Mutating a minibinder against an HTH arsR-type domain-containing protein

Target sequence: MSTATVTHTSALSRVGNALSDDTRTGILLALRNGPARPSELARQLDVSKQVMSNQLACLRGCGLVTSIPEGRNVWYSLADPRLGHVLGELLELVVTIDPTCCSPDGCTCS

Starting binder, 79 residues: GLEAIARRLNEILEILEVKGEPREAARLIDELEDRIEELVEAGEIPEGSEYIRRLRRFEDRARELYQREWRRNHGPEYQ

Predicted structure:
Amino acid sequence: MSTATVTHTSALSRVGNALSDDTRTGILLALRNGPARPSELARQLDVSKQVMSNQLACLRGCGLVTSIPEGRNVWYSLADPRLGHVLGELLELVVTIDPTCCSPDGCTCS
Amino acid sequence: GLEAIARRLNEILEILEVKGEPREAARLIDELEDRIEELVEAGEIPEGSEYIRRLRRFEDRARELYQREWRRNHGPEYQ
Repeated sequence: MSTATVTHTSALSRVGNALSDDTRTGILLALRNGPARPSELARQLDVSKQVMSNQLACLRGCGLVTSIPEGRNVWYSLADPRLGHVLGELLELVVTIDPTCCSPDGCTCS
Repeated sequence: GLEAIARRLNEILEILEVKGEPREAARLIDELEDRIEELVEAGEIPEGSEYIRRLRRFEDRARELYQREWRRNHGPEYQ
């Protein structure tokens, strides 16, 4: 019980930390439909190739995405398809959240 | 040259629309993108050229096909 509780809390906290950045969240949302290449993600999210590479390495290190090598190129996908479903459910929930509270720039809730 | 780029774009189009092979197309797109970046750096084509726009559309199409195949392999049993 206590060991499982500590493990689950830290795991969810790590996912929450990953989701606290607009670029990382954008990557995860873009991958809901399946794999994509870093160059395409960088253009879609309007960030440099270097920023995208760093963010994908972070997400892979956290276990949220996996790489699929294809010769000189690589595709990235969500590590588990269920993550895509969970993100969809979270999006449905956030449509009711006050946009001036818990924004990407920080929490402004009183 | 530009004729080689146009020929490669037509090849990629056939691979995408006739063969439906997104992995093969993506590899050729990457190779052609490298060539186009060299030409842009050399000043031989502008960044906003129609060749680049066509390549981007082919990238979108390849991703769509790959994702469709991927979703079939990871269907709704993961809900």

The site combines the target's charged R37, E40 and R43, exposed backbone at N33 to P35, and a stretch from E70 to W75. The binder meets it with helices 2 and 3 and its terminal loop. All structures and binding outcomes here come from computation, not measurement. Each binder mutant is built on and compared with the reference, the best design so far.

What does R27Q/D30A do in helix 2?

Result: It is predicted to stabilize the complex and becomes the reference. Q27 hydrogen bonds to the target backbone at E70 and R72. A30 gives up the salt bridge to target R37, which binder E33 takes over, leaving target R43. Neither mutation can be credited alone.

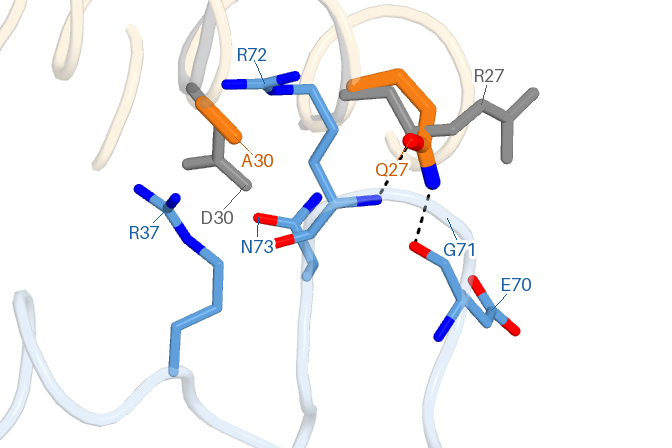
R27Q/D30A near target R37, E70, R72 and N73, with old side chains gray, new ones orange and target residues blue. The close-ups each come from a single predicted structure, whose polar contacts are dashed; the discussion ignores those that don't recur across predictions.

How does Q27E/R63V fare?

Result: The pair is predicted to stabilize the complex and is carried forward. E27 trades its backbone hydrogen bonds for contact with target G71. In helix 3, V63 loses a salt bridge to target E40 but nestles against A36, R37, E40 and W75, while binder E59 gains a hydrogen bond to target S39. A compact nonpolar side chain may fit this surface better.

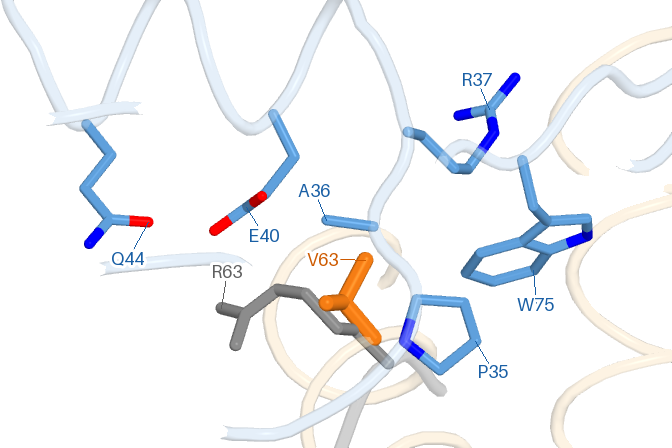
R63V among target A36, R37, E40 and W75.

What follows from E33Q/W70S?

Result: A large destabilization is predicted, and the binder cannot be placed reliably. In the reference, E33 pairs with target R37, and W70 covers target G34, P35 and I68. Losing the charge, the broad ring or both could be responsible.

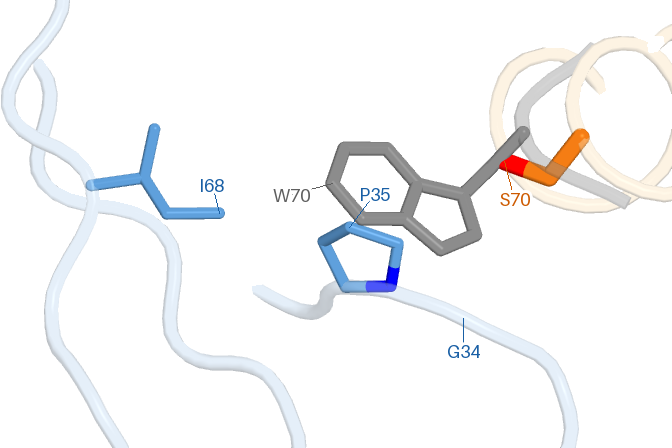
W70S, overlaid on the reference pose, near target G34, P35 and I68.

And Q67S/R71N, late in helix 3?

Result: This is predicted to destabilize the complex greatly, leaving its arrangement uncertain. Q67 and R71 ordinarily hydrogen bond to the target backbone from N33 to P35, which shorter side chains may struggle to span.

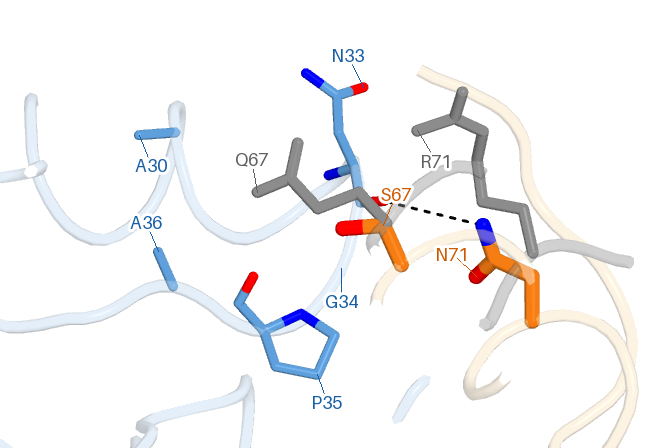
Q67S/R71N beside target N33, G34 and P35.

What if E27R/E59R reverses two charges?

Result: Strong destabilization is predicted, with no dependable binding geometry. Binder E59 bridges target R37 and R43 in the reference, so an arginine there probably meets repulsion.

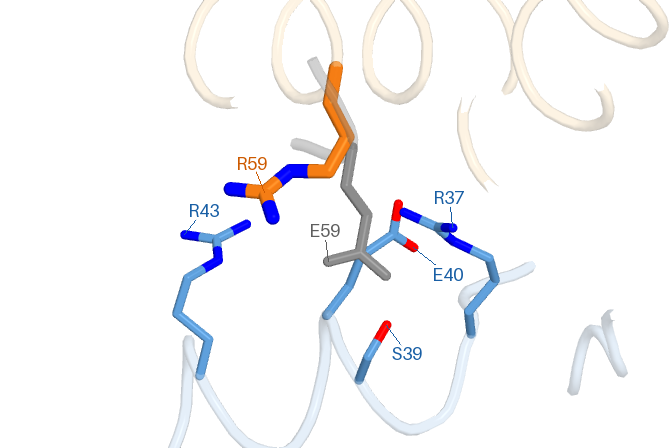
E59R with target R37, S39, E40 and R43.

How do the valines of I29V/R56V compare?

Result: They are predicted to destabilize the complex. Binder residue 29 only grazes target R37 either way. V56 still touches target R43 but loses its backbone hydrogen bond to it, perhaps because branched valine suits a helix poorly.

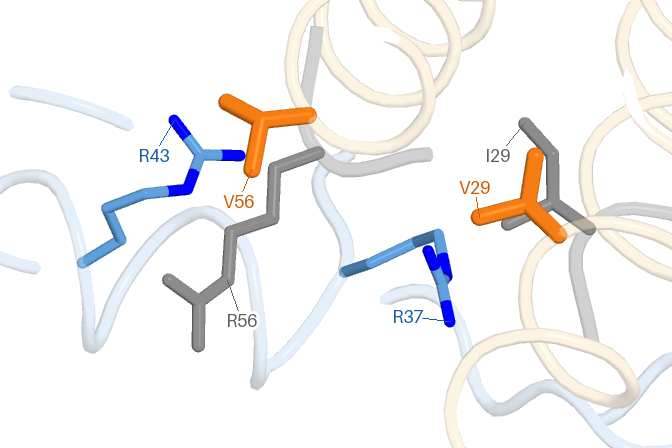
I29V/R56V near target R37 and R43.

What about E37F/R71S?

Result: The predicted effect is destabilizing. F37 loses the salt bridge to target K49 and finds no lasting partner, while S71 scarcely reaches target N33 and drops the hydrogen bond to its backbone.

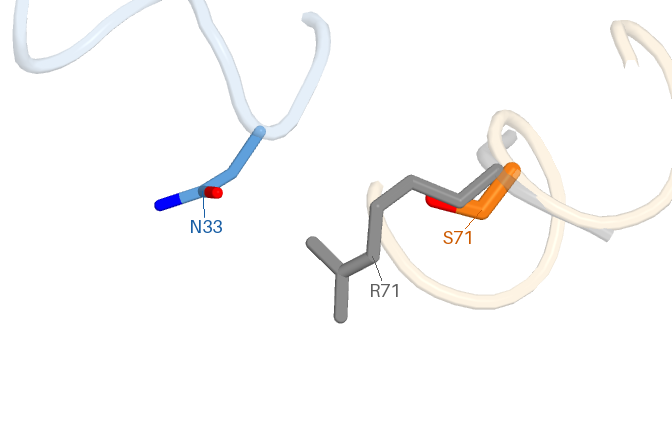
R71S beside target N33.

Where does E59R/R71Q lead?

Result: It is predicted to destabilize the complex. Q71 keeps the bond to target N33, but R59 exchanges glutamate's salt bridges and hydrogen bonds for a like charge near target R43, making it the likelier cause.

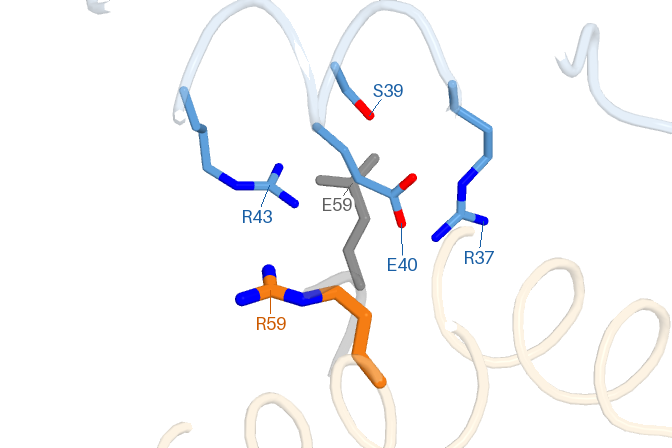
E59R facing target R37, S39, E40 and R43.

Does E37Y/R56Q shift the balance?

Result: Predicted stability is about unchanged, and the reference stays. Y37 loses the salt bridge to target K49, while Q56 keeps the backbone bond to target R43 without the like charge. Either that bridge matters little or the mutations offset each other.

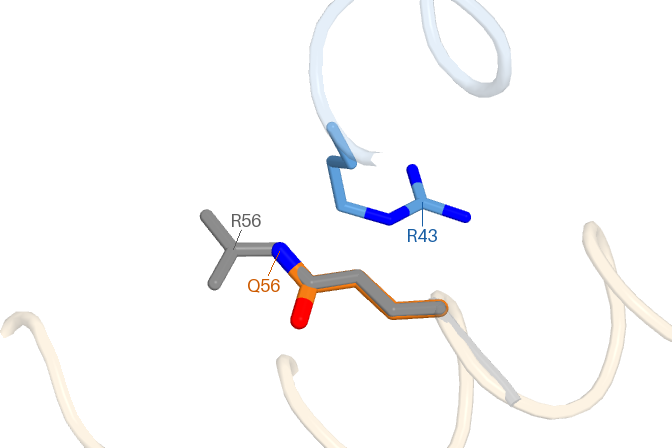
R56Q beside target R43.

What happens with L13E/E27Q?

Result: This mutant is predicted to stabilize the complex and becomes the reference. Binder position 13, in helix 1, has no lasting target contact before or after. The restored Q27 leans on target E70 instead of G71, and binder A30 meets target N73 as binder A26 loses its bond there. These small shifts do not clearly explain the gain.

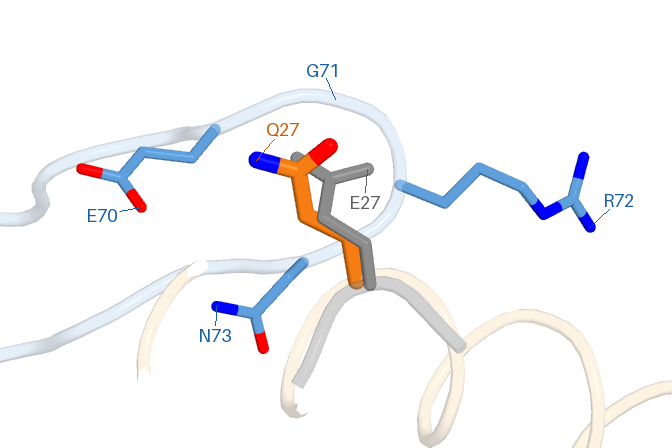
E27Q near target E70, G71, R72 and N73.

How does the binder's far end respond to R71N/E77T?

Result: The mutations are predicted to destabilize the complex. N71 keeps the hydrogen bond to target N33 but loses the packing, and T77 swaps contact with target P81 for a bond to the R32 backbone. Binder W70 also leaves target G34, so lost packing may outweigh the new contacts.

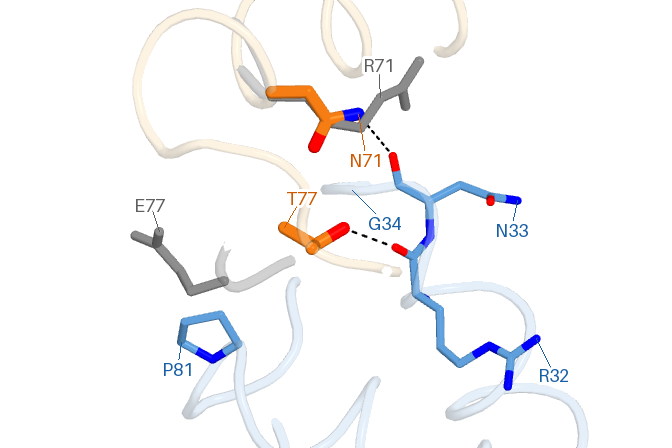
R71N/E77T near target R32, N33 and P81, with the old binder overlaid on the new pose.

What comes of E59R/V63W?

Result: It is predicted to destabilize the complex severely. R59 sits near the like charges of target R37 and R43. W63 bonds to the target's P35 backbone but loses valine's contacts with R37 and W75, so its bulk may add to the cost.

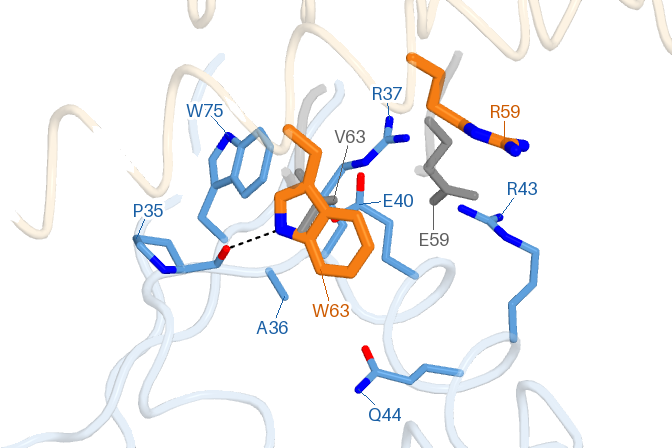
E59R/V63W among target P35, R37, E40, R43 and W75.

And if the mutant is Q27R/E59Q?

Result: Destabilization is predicted. Q59 hydrogen bonds to target R43 but cannot form salt bridges, and R27 only brushes target E70 and N73. Glutamine is close to glutamate in size, which suggests that charge matters at binder position 59.

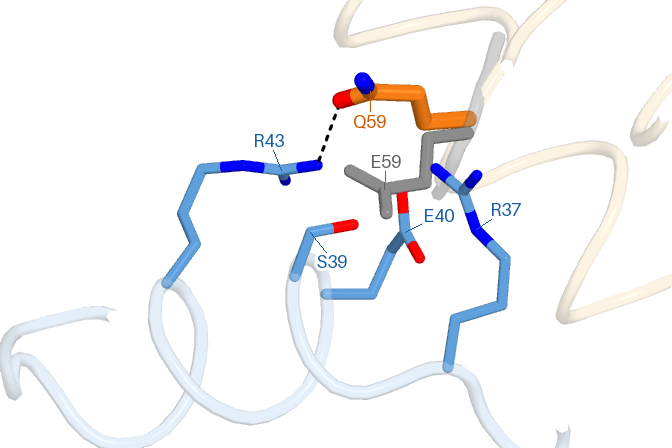
E59Q with target R37, S39, E40 and R43.

What effect does E59L/Y78I have?

Result: The complex is predicted to be greatly destabilized. L59 still lies against target R37, S39 and E40 but makes no polar bonds, while I78 lets go of target R32 and P81. Both losses plausibly contribute.

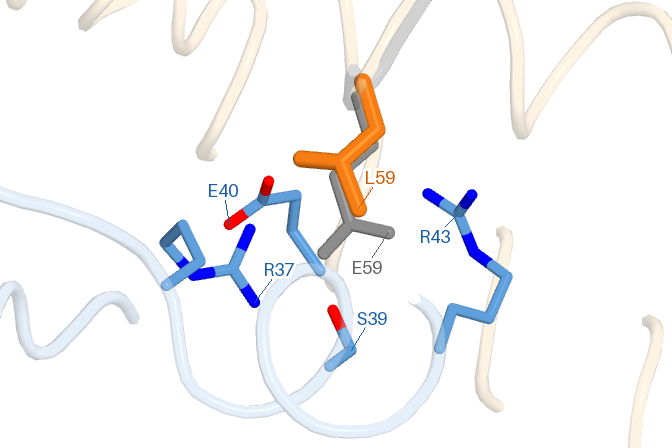
E59L against target R37, S39, E40 and R43.

What does P22W/A26Q do early in helix 2?

Result: It is predicted to destabilize the complex sharply, and no trustworthy placement emerges. In the reference, A26 rests on target W75 and P22 skims it, so larger side chains may lack room.

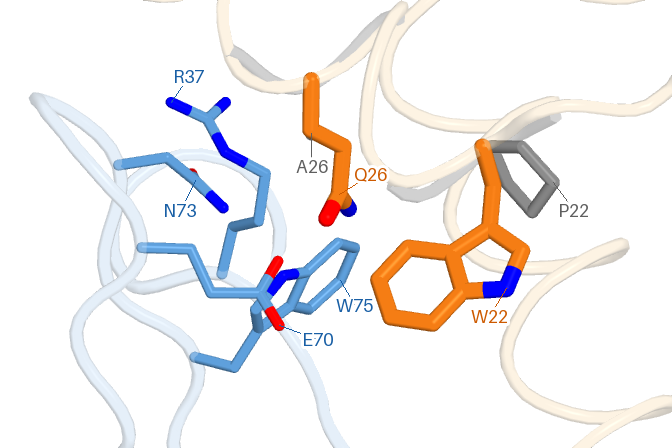
P22W/A26Q, overlaid on the reference pose, near target R37, E70, N73 and W75.

How about D34A/R71L?

Result: This pair is predicted to destabilize the complex. A34 forfeits a salt bridge to target R72, and L71 touches target N33 without hydrogen bonding. Nonpolar contact apparently does not make up for the lost polar bonds.

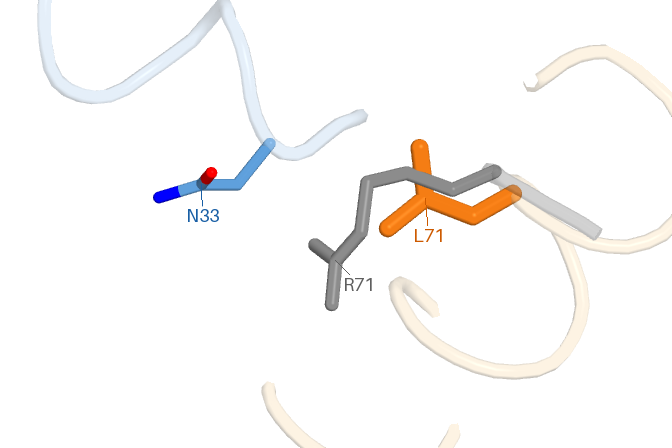
R71L beside target N33.

Where does I29W/Y78M land?

Result: The prediction is a large destabilization. W29 gains contact with target R37, but binder Q27 and A30 lose theirs with target E70, R72 and N73. M78 keeps target P81 and loses R32. The contacts do not reveal which mutation costs more.

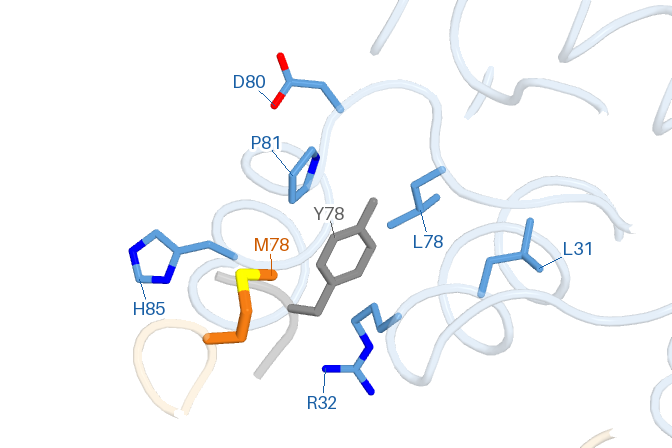
Y78M near target L31, R32, P81 and H85.

What does E59Q/E77R bring?

Result: It is predicted to destabilize the complex. Q59 again gives up the salt bridges to target R37 and R43, and R77 loses touch with target P81. The pattern again points to the acid at binder position 59, although it is never mutated alone.

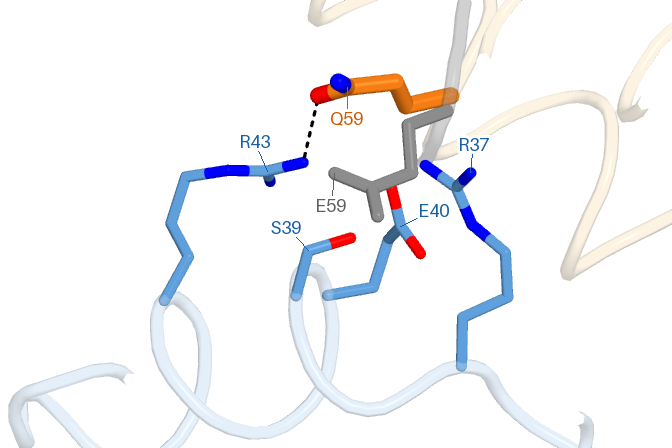
E59Q near target R37, S39, E40 and R43.

The best design carries L13E/R27Q/D30A/R63V and is predicted to form a far more stable complex than the starting binder.

Final sequence: GLEAIARRLNEIEEILEVKGEPREAAQLIAELEDRIEELVEAGEIPEGSEYIRRLRRFEDRAVELYQREWRRNHGPEYQ

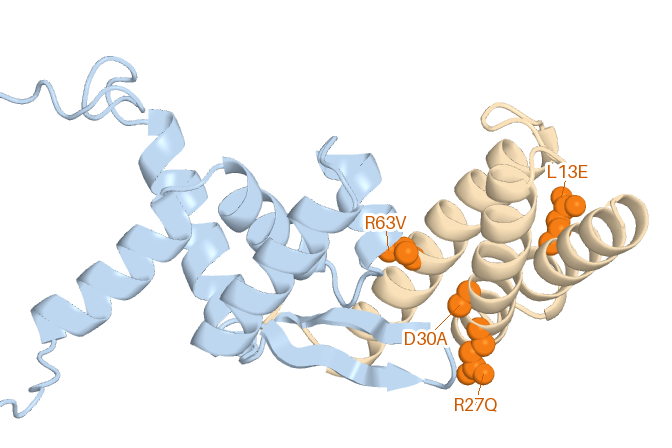
The final complex, with the target pale blue, the binder pale orange and side chains that differ from the start as orange spheres.

What, then, does this target want? In helix 3, the predictions favor glutamate at 59 between target R37 and R43, with a compact nonpolar residue at 63. They favor aromatic Y66 and W70 over target P35, long hydrogen bond donors at 67 and 71 for the target's N33 to P35 backbone, and a tail that keeps E77 and Y78 against target P81. In helix 2, they favor small residues at 26 and 30, glutamine at 27, and acids at 33 and 34 facing target R37 and R72.

Because the mutations come in pairs, each preference is an inference. On the same evidence, the predictions favor avoiding a positive or neutral residue at binder position 59, added bulk at 22, 26, 29 or 63, and shorter side chains at 67, 70, 71 or 78.